Mutations in an antibody Fv against SH3 domain-binding glutamic acid-rich-like protein

The target is SH3 domain-binding glutamic acid-rich-like protein: MVIKVFLASSSGSTAIKKKQQDVVGFLEALKIDHAQLDIASNEDNRLWMRENVPGEKKPTSGIPLPPQIFNEEMYCGDYDTFFDAKEDNTVYEFLGLTPPPGSKRKVAEEEEQEEGEEDKED

Starting Fv, with heavy (HC) and light (LC) chains each numbered sequentially: VH: EVQLVESGGGLVQPGGSLRLSCAASGFTLDVYIMHWVRQAPGKGLEWVASILFILGITSYADSVKGRFTISADTSKNTAYLQMNSLRAEDTAVYYCARGETLKDYYGDPTDVLDYWGQGTLVTVSS VL: DIQMTQSPSSLSASVGDRVTITCRASQSIGNYLAWYQQKPGKAPKLLIYSASTLQSGVPSRFSGSRSGTDFTLTISSLQPEDFATYYCQQTNSDPFMRTFGQGTKVEIK

Backbone model:
């Protein structure tokens, strides 16, 4: 299973760059294999992303804003839903992945929500 | 109100350069796809280039690739077309236009050019 | 690469006439077609999008329709302000690229 992160490395927006860095950095910290697919310089990536982000998630301006996250062809979400999953400690579920063995917080929360906060200080 | 005002056109010799400006008002251009469309005298419309500043995306017609560069300065709310290595066939009125995505009855997106400037004439002649 | 072919290239008509202009796509584009009106010395103006949806402020004498890859702009009763050149534009490809028909000039008879 390959996680795909669609992004615009040449974005003129500081906010978009920070969101993209937050997603990529979090995946790298968890050692989750992923591919970064640029939509600014690669027309095929841009068109595929536009066609495969669900209709209810497309903005009225026509181009879904990066980052957009897929597991193979399965849509996982955008930055806002990734952020929610990170706060809820459900990122593996969000990505359609099995948590690594030995995750005690994952086992403990399955009966009740133990960690409703973000993984890091906030 | 939305307005687009082109400037920078004029007479230039073949091989010369010009920079066109498109000053936008009534909206912030950095989140819209901005386009340059040209029209040779007595001829039809030809798309030239486009930019979406917020994502850093630019696109060019094959006829101008490598010679023209589209850019934007968001502090001035202005788009630019730098035209180098000009040829006689580049003679045209150059319009800037705002791209917009409109939804039909079924909610499907369609991409149109909803606002246009008045145009600026570029003449490439000896 | 989608080619848009307009016909006729020009026509002459009188006030009150019904006028039809055709645009043909080289392959299927669904309803993703727009029509623009351009008066002499002026920039183009959007009339119709999604093949048949009138832009706000456009008179109801304008209509658009589709049959397969053939698209038609109709002016039911031509008015003096309708003498102009009309362009179709394909809208279902990459929003950064635009393809126009070659135009149809509507002249006074």
């Amino acid at each position: 299973m390959v996680i795909k992160v669609f992004l615009a490395s040449s974005s003129g927006s500081t906010a978009i760059k920070k969101k993209q860095q937050d997603v990529v950095g979090f995946l790298e910290a968890l050692k989750i294999d992923h591919a970064q697919l640029d939509i600014a310089s690669n027309e095929d990536n841009r068109l595929w992303m536009r066609e495969n982000v669900p209709g209810e998630k497309k903005p009225t301006s026509g181009i879904p804003l990066p980052p957009q996250i897929f597991n193979e062809e399965m849509y996982c979400g955008d930055y806002d839903t990734f952020f929610d999953a990170k706060e809820d400690n459900t990122v593996y579920e969000f990505l359609g992945l099995t948590p690594p063995p030995g995750s005690k917080r994952k086992v403990a929360e399955e009966e009740e929500q133990e960690e409703g906060e973000e993984d890091k200080e906030d | 109100e939305v307005q687009l005002v082109e400037s920078g056109g004029g007479l230039v010799q073949p091989g010369g350069s010009l920079r066109l400006s498109c000053a936008a008002s009534g909206f912030t251009l950095d989140v819209y796809i901005m386009h340059w469309v040209r029209q040779a005298p007595g001829k039809g419309l030809e798309w030239v280039a486009s930019i979406l500043f917020i994502l850093g995306i630019t696109s060019y017609a094959d006829s101008v690739k490598g010679r023209f560069t589209i850019s934007a300065d968001t502090s001035k709310n202005t788009a630019y077309l730098q035209m180098n290595s000009l040829r006689a066939e580049d003679t045209a009125v150059y319009y800037c236009a705002r791209g917009e995505t409109l939804k039909d009855y079924y909610g499907d997106p369609t991409d149109v050019l909803d606002y246009w400037g008045q145009g600026t004439l570029v003449t490439v002649s000896s | 690469d989608i080619q848009m072919t307009q016909s006729p290239s020009s026509l002459s008509a009188s006030v009150g006439d019904r006028v039809t202009i055709t645009c043909r796509a080289s392959q299927s584009i669904g309803n993703y077609l727009a029509w623009y009106q351009q008066k002499p010395g002026k920039a183009p103006k959007l009339l119709i999008y999604s093949a048949s949806t009138l832009q706000s402020g456009v008179p109801s004498r304008f209509s658009g329709s589709r049959s397969g890859t053939d698209f038609t702009l109709t002016i039911s009763s031509l008015q003096p302000e309708d003498f102009a050149t009309y362009y179709c534009q394909q809208t279902n490809s990459d929003p950064f690229m635009r393809t126009f028909g070659q135009g149809t000039k509507v002249e006074i008879k």

Every structure and binding effect described here is predicted by computation, not measured.

(1) The first mutant changes I to L at HC position 54 and M to K at LC position 97. HC I54 hydrogen-bonds through its backbone to target S11 and G12 and rests against S13 and I16; LC M97 has no steady contact. Predicted affinity is higher, and both mutations enter the parent sequence. HC L54 keeps all but the S13 contact, LC K97 forms a salt bridge with target E43, and the LC S93 backbone gains a hydrogen bond to target R50. The new charge pair plausibly helps, though neither mutation is tested alone.

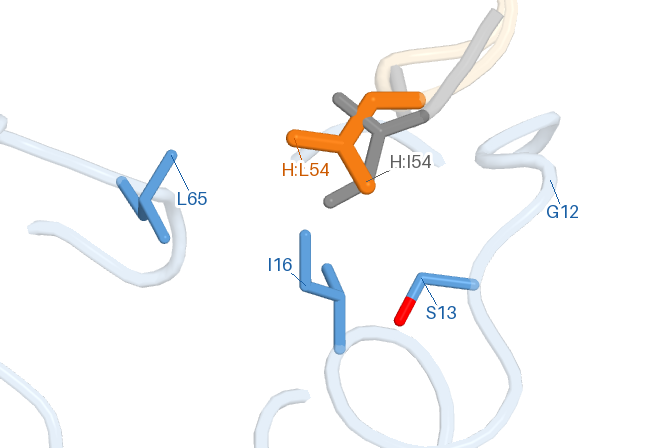
I to L at HC position 54 beside target G12, S13 and I16, with the old side chain gray, the new one orange and target residues blue. Dashes in these pictures mark polar contacts in a single prediction; the text goes by what most predictions agree on, which may be fewer bonds.

(2) G to S at HC position 56 accompanies F to Y at LC position 96. The HC G56 backbone hydrogen-bonds to target S10, and LC F96 lies against target R46. The mutant is far inferior by the score and is dropped. It cannot be placed reliably on the target, so contacts offer no explanation.

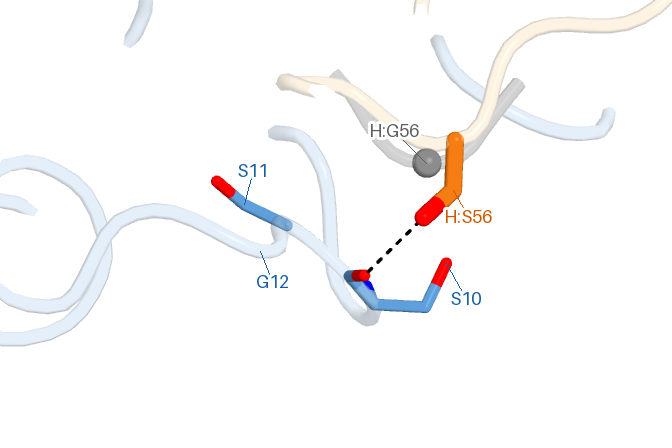
G to S at HC position 56, with target S10, S11 and G12.

(3) The mutations are I to Y at HC position 57 and P to G at HC position 109. The isoleucine contacts target A40 and R46, while the proline grazes target R50. Predicted affinity is much lower, and the parent sequence stands. No dependable complex emerges. Tyrosine may crowd its site, or glycine may loosen CDR-H3.

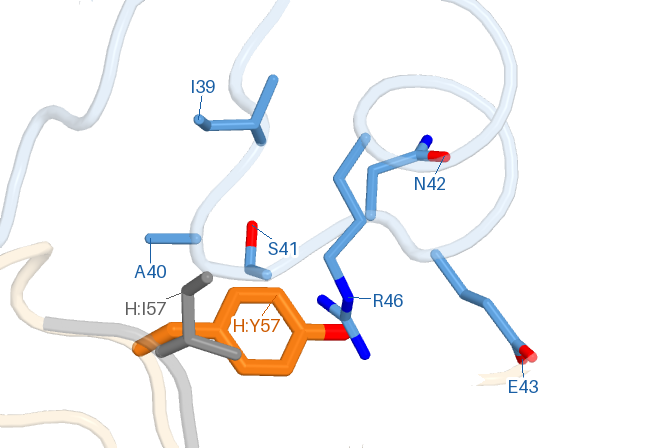
I to Y at HC position 57, overlaid on the parent pose near target A40 and R46.

(4) F to L at HC position 53 is paired with L to A at HC position 54. These CDR-H2 side chains touch target G12 and I16, respectively. The pair is inferior by the score and is not kept. HC L53 only brushes G12, and HC A54 retains the backbone hydrogen bonds but loses I16. Reduced nonpolar contact is the likely cost.

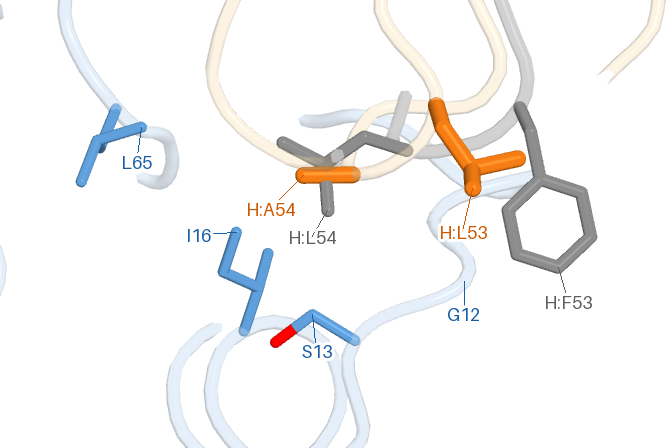
F to L at HC position 53 and L to A at HC position 54, with target G12 and I16.

(5) L to I at HC position 54 comes with Y to K at HC position 105. The leucine engages target S11, G12 and I16; the tyrosine has no lasting contact. With far lower predicted affinity, the mutant is discarded. Its placement is uncertain. Because the starting Fv accommodates HC I54, suspicion falls on the lysine, which might disturb the shape of CDR-H3.

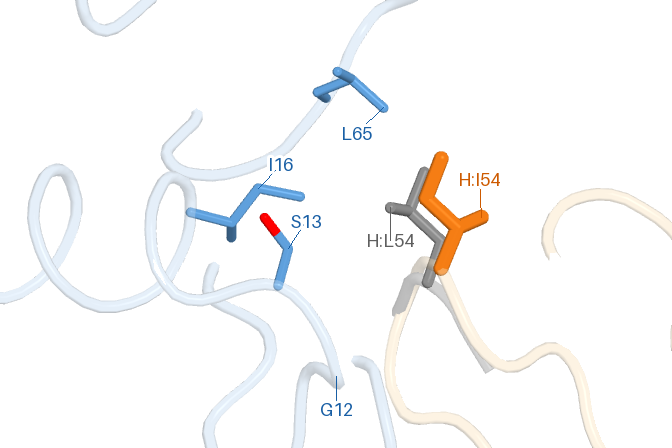
L to I at HC position 54, overlaid on the parent pose near target G12 and I16.

(6) This mutant carries F to Y at HC position 53 and I to T at HC position 57. The phenylalanine meets target G12, and the isoleucine target A40 and R46. By the score it is far inferior, leaving the parent sequence in place. No reliable binding mode is found. Both mutations add a hydroxyl where nonpolar packing may be preferred.

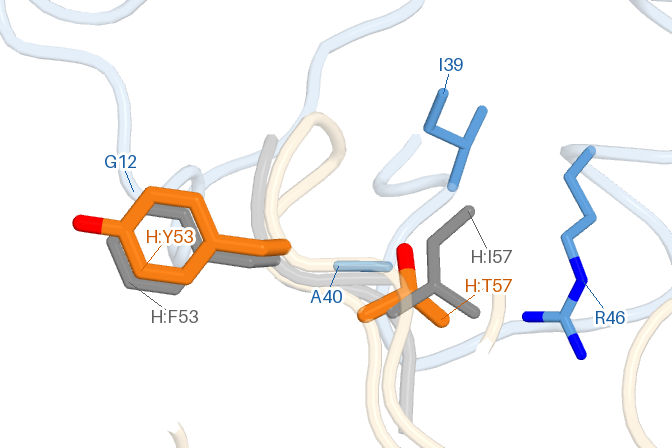
F to Y at HC position 53 and I to T at HC position 57, overlaid on the parent pose near target G12, A40 and R46.

(7) L to S at HC position 54 joins T to N at HC position 58. The leucine side chain reaches target I16, and the threonine skims target A40. Predicted affinity is lower, and neither mutation is retained. Both contacts vanish, although the backbone hydrogen bonds of HC S54 persist. Like alanine, serine appears too short to reach I16.

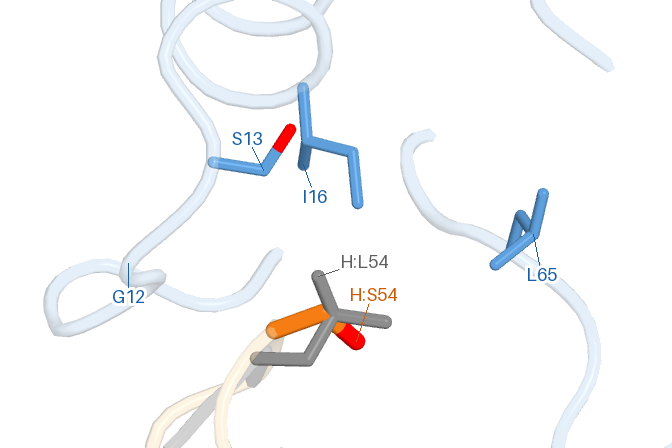
L to S at HC position 54, with target G12, S13 and I16.

(8) Next come G to Q at HC position 56 and D to Q at LC position 94. HC G56 hydrogen-bonds to target S10. LC D94 forms a salt bridge with target R46, touches L47 and sits near the like-charged E43. Predicted affinity is essentially unchanged, so the parent sequence stays. HC Q56 lies against target S10 and S11, HC L55 gains target A8, and LC Q94 makes only glancing contacts. New packing and relieved repulsion may offset the lost polar bonds.

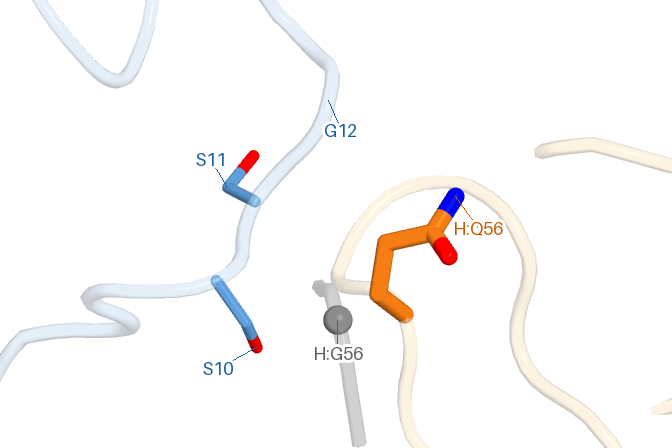
G to Q at HC position 56, with target S10, S11 and G12.

(9) L to I at HC position 55 is combined with K to N at HC position 103. The leucine rests on target P66, while the lysine has no steady target partner. The mutant proves far inferior by the score and is set aside. Its pose is unresolved; isoleucine, which branches nearer the backbone, may fit poorly beside P66.

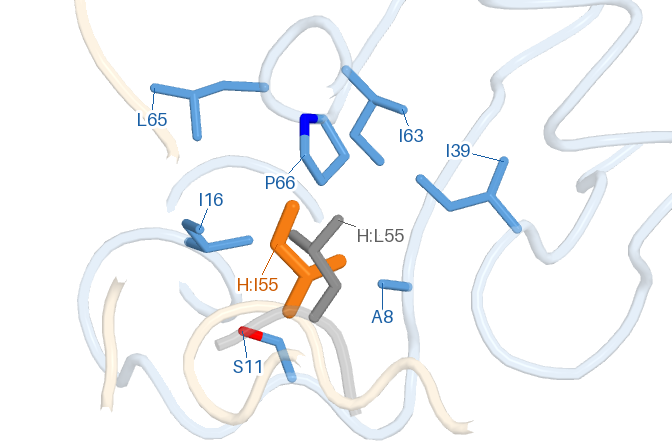
L to I at HC position 55, with target A8, I63 and P66.

(10) The mutations are L to A at HC position 54 and L to F at HC position 55, where the leucines contact target I16 and P66, respectively. Predicted affinity is lower, and both leucines stay. In the mutant's shifted pose, HC F55 spreads across target I39, R46, I63 and P66, and other HC contacts form. However, HC A54 loses target G12 and I16, and several LC contacts break, including the salt bridge to target E43. These losses seem to outweigh the added packing.

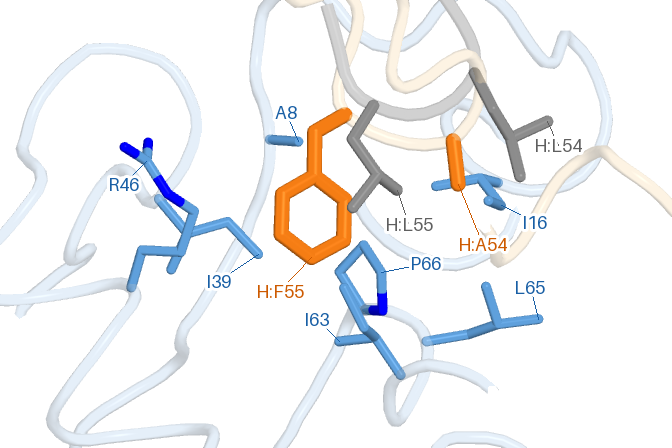
L to A at HC position 54 and L to F at HC position 55, with target I16, I39, R46, I63 and P66.

(11) L to W at HC position 102 accompanies D to W at LC position 94. HC L102 makes no consistent contact, whereas LC D94 engages target R46 and L47 near E43. The result is far inferior by the score and is not adopted. No trustworthy pose is available, but either bulky ring could be hard to accommodate.

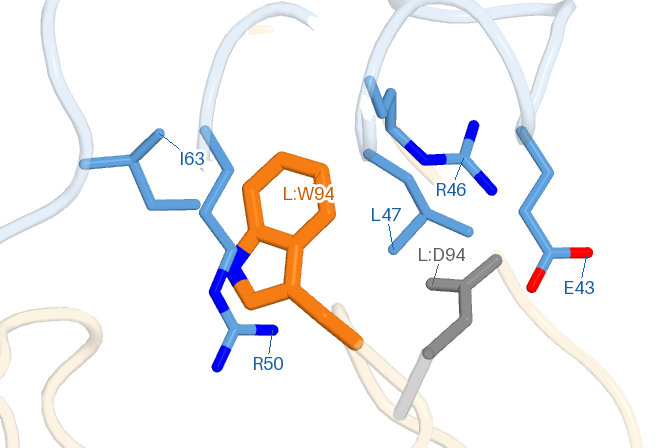
D to W at LC position 94, with target E43, R46 and L47.

(12) This mutant has E to N at HC position 100 and S to R at LC position 93. HC E100 lacks a steady contact, and the LC S93 backbone hydrogen-bonds to target R50. It is superior by the score and becomes the parent sequence. LC R93 keeps that bond and adds packing and a salt bridge with target E51. HC N100 grazes target T60, HC T101 gains a backbone hydrogen bond to T60, and HC L55 reaches target A8. Either charge pairing or closer seating of CDR-H3 could account for the gain.

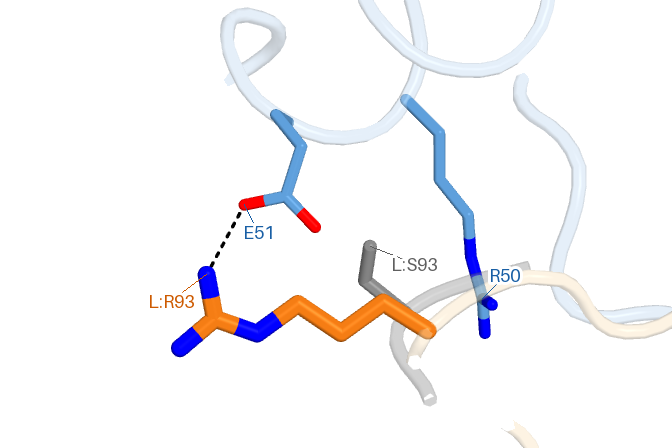
S to R at LC position 93, with the old binder overlaid on the new pose near target R50 and E51.

(13) T to L at HC position 101 is paired with T to S at HC position 110. HC T101 hydrogen-bonds to the backbone of target T60 and G62 and leans on G62; HC T110 has no stable contact. Predicted affinity is higher, and both mutations carry forward. HC L101 keeps the backbone-to-backbone bond with T60 and covers T60 and G62, while HC Y32 also gains T60. HC S110 makes no steady contact, so fuller packing on this target loop is the likelier, though unproven, cause.

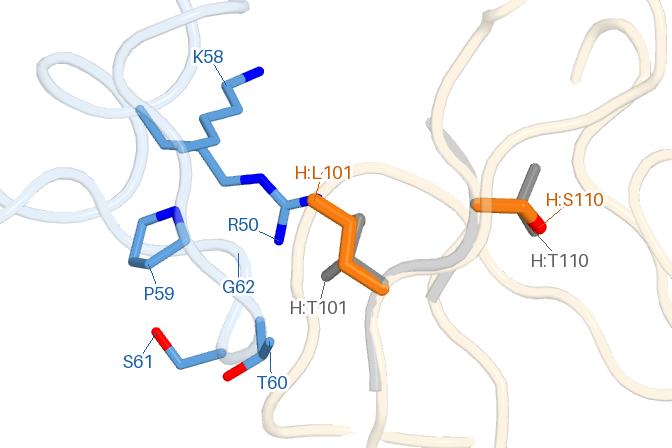
T to L at HC position 101 and T to S at HC position 110, with target T60, S61 and G62.

(14) N to E at HC position 100 and L to T at HC position 101 restore two starting residues. The asparagine brushes target T60, and the leucine engages target T60 and G62. Predicted affinity is much lower, so the parent sequence holds. The pose shifts, neither restored residue contacts the target steadily, and HC Y32, I33 and L52 leave target T60 and S61, although HC Y106 gains target P64. Earlier parents tolerate both residues, suggesting that their effect depends on the surrounding sequence.

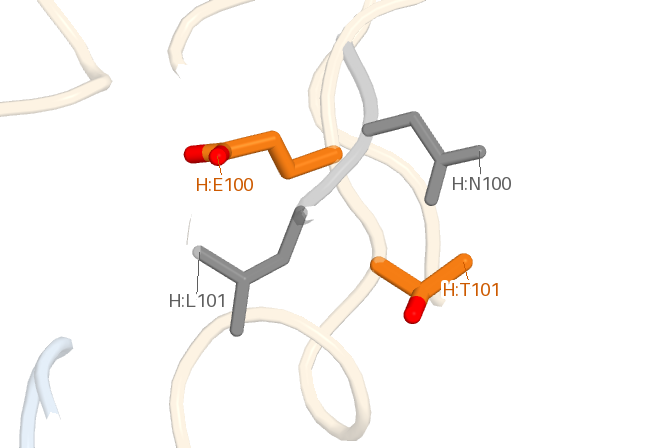
N to E at HC position 100 and L to T at HC position 101, with the old binder overlaid on the new pose and no target residue close enough to draw.

(15) I to Y at HC position 57 comes with R to S at LC position 93. HC I57 sits against target A40 and R46, while LC R93 now only skims target L47, R50 and E51. By the score, the mutant is far inferior and is rejected. Its complex is uncertain. The tyrosine is the stronger suspect, since mutant 3 shares it and earlier parents accommodate LC S93.

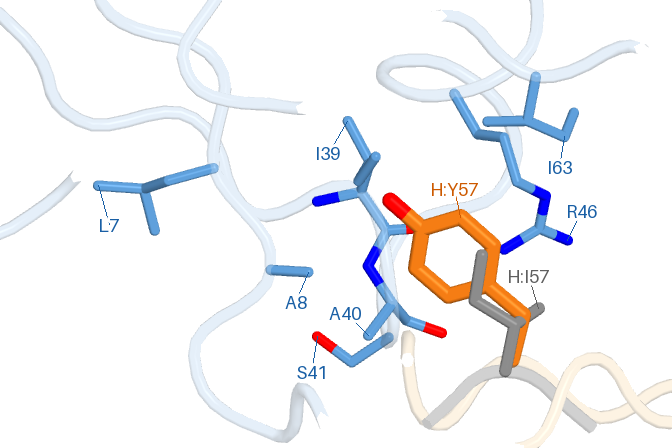
I to Y at HC position 57, overlaid on the parent pose near target A40, R46 and I63.

The best design is mutant 13, with far higher predicted affinity than the starting Fv. It carries HC L54, N100, L101 and S110 and LC R93 and K97: VH: EVQLVESGGGLVQPGGSLRLSCAASGFTLDVYIMHWVRQAPGKGLEWVASILFLLGITSYADSVKGRFTISADTSKNTAYLQMNSLRAEDTAVYYCARGNLLKDYYGDPSDVLDYWGQGTLVTVSS VL: DIQMTQSPSSLSASVGDRVTITCRASQSIGNYLAWYQQKPGKAPKLLIYSASTLQSGVPSRFSGSRSGTDFTLTISSLQPEDFATYYCQQTNRDPFKRTFGQGTKVEIK

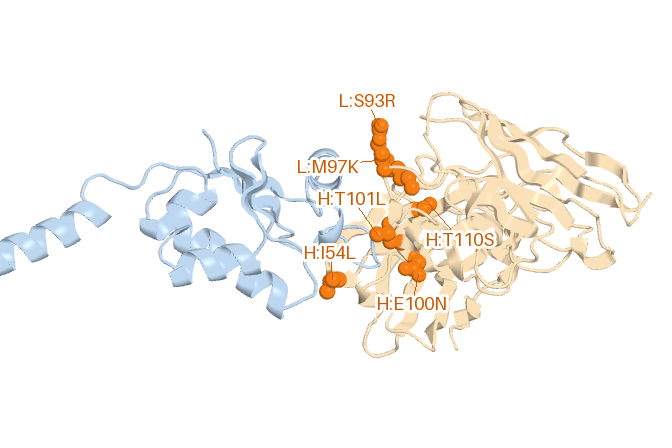
The final complex, with the target pale blue, the binder pale orange and side chains that differ from the start as orange spheres.

The predictions favor a CDR-H2 whose backbone hydrogen-bonds to target S10 through G12 and whose aliphatic side chains fill the nearby surface: HC L54 on target I16, HC L55 on target A8, I63 and P66, and HC I57 on target A40 and R46. They also favor aromatic and aliphatic cover of target T60 through G62 by HC Y32, I33, L52 and L101, with the rings of LC P95 and F96 against target R46, R50 and I63. Complementary charges pair LC K97 with target E43 and HC D111 with target R50; the salt bridges of LC R93 and D94 do not persist in the best design. On the evidence of paired mutations, the predictions disfavor small residues at HC 54, isoleucine or phenylalanine at HC 55, added hydroxyls at HC 53, HC 57 or LC 96, and tryptophans at HC 102 and LC 94.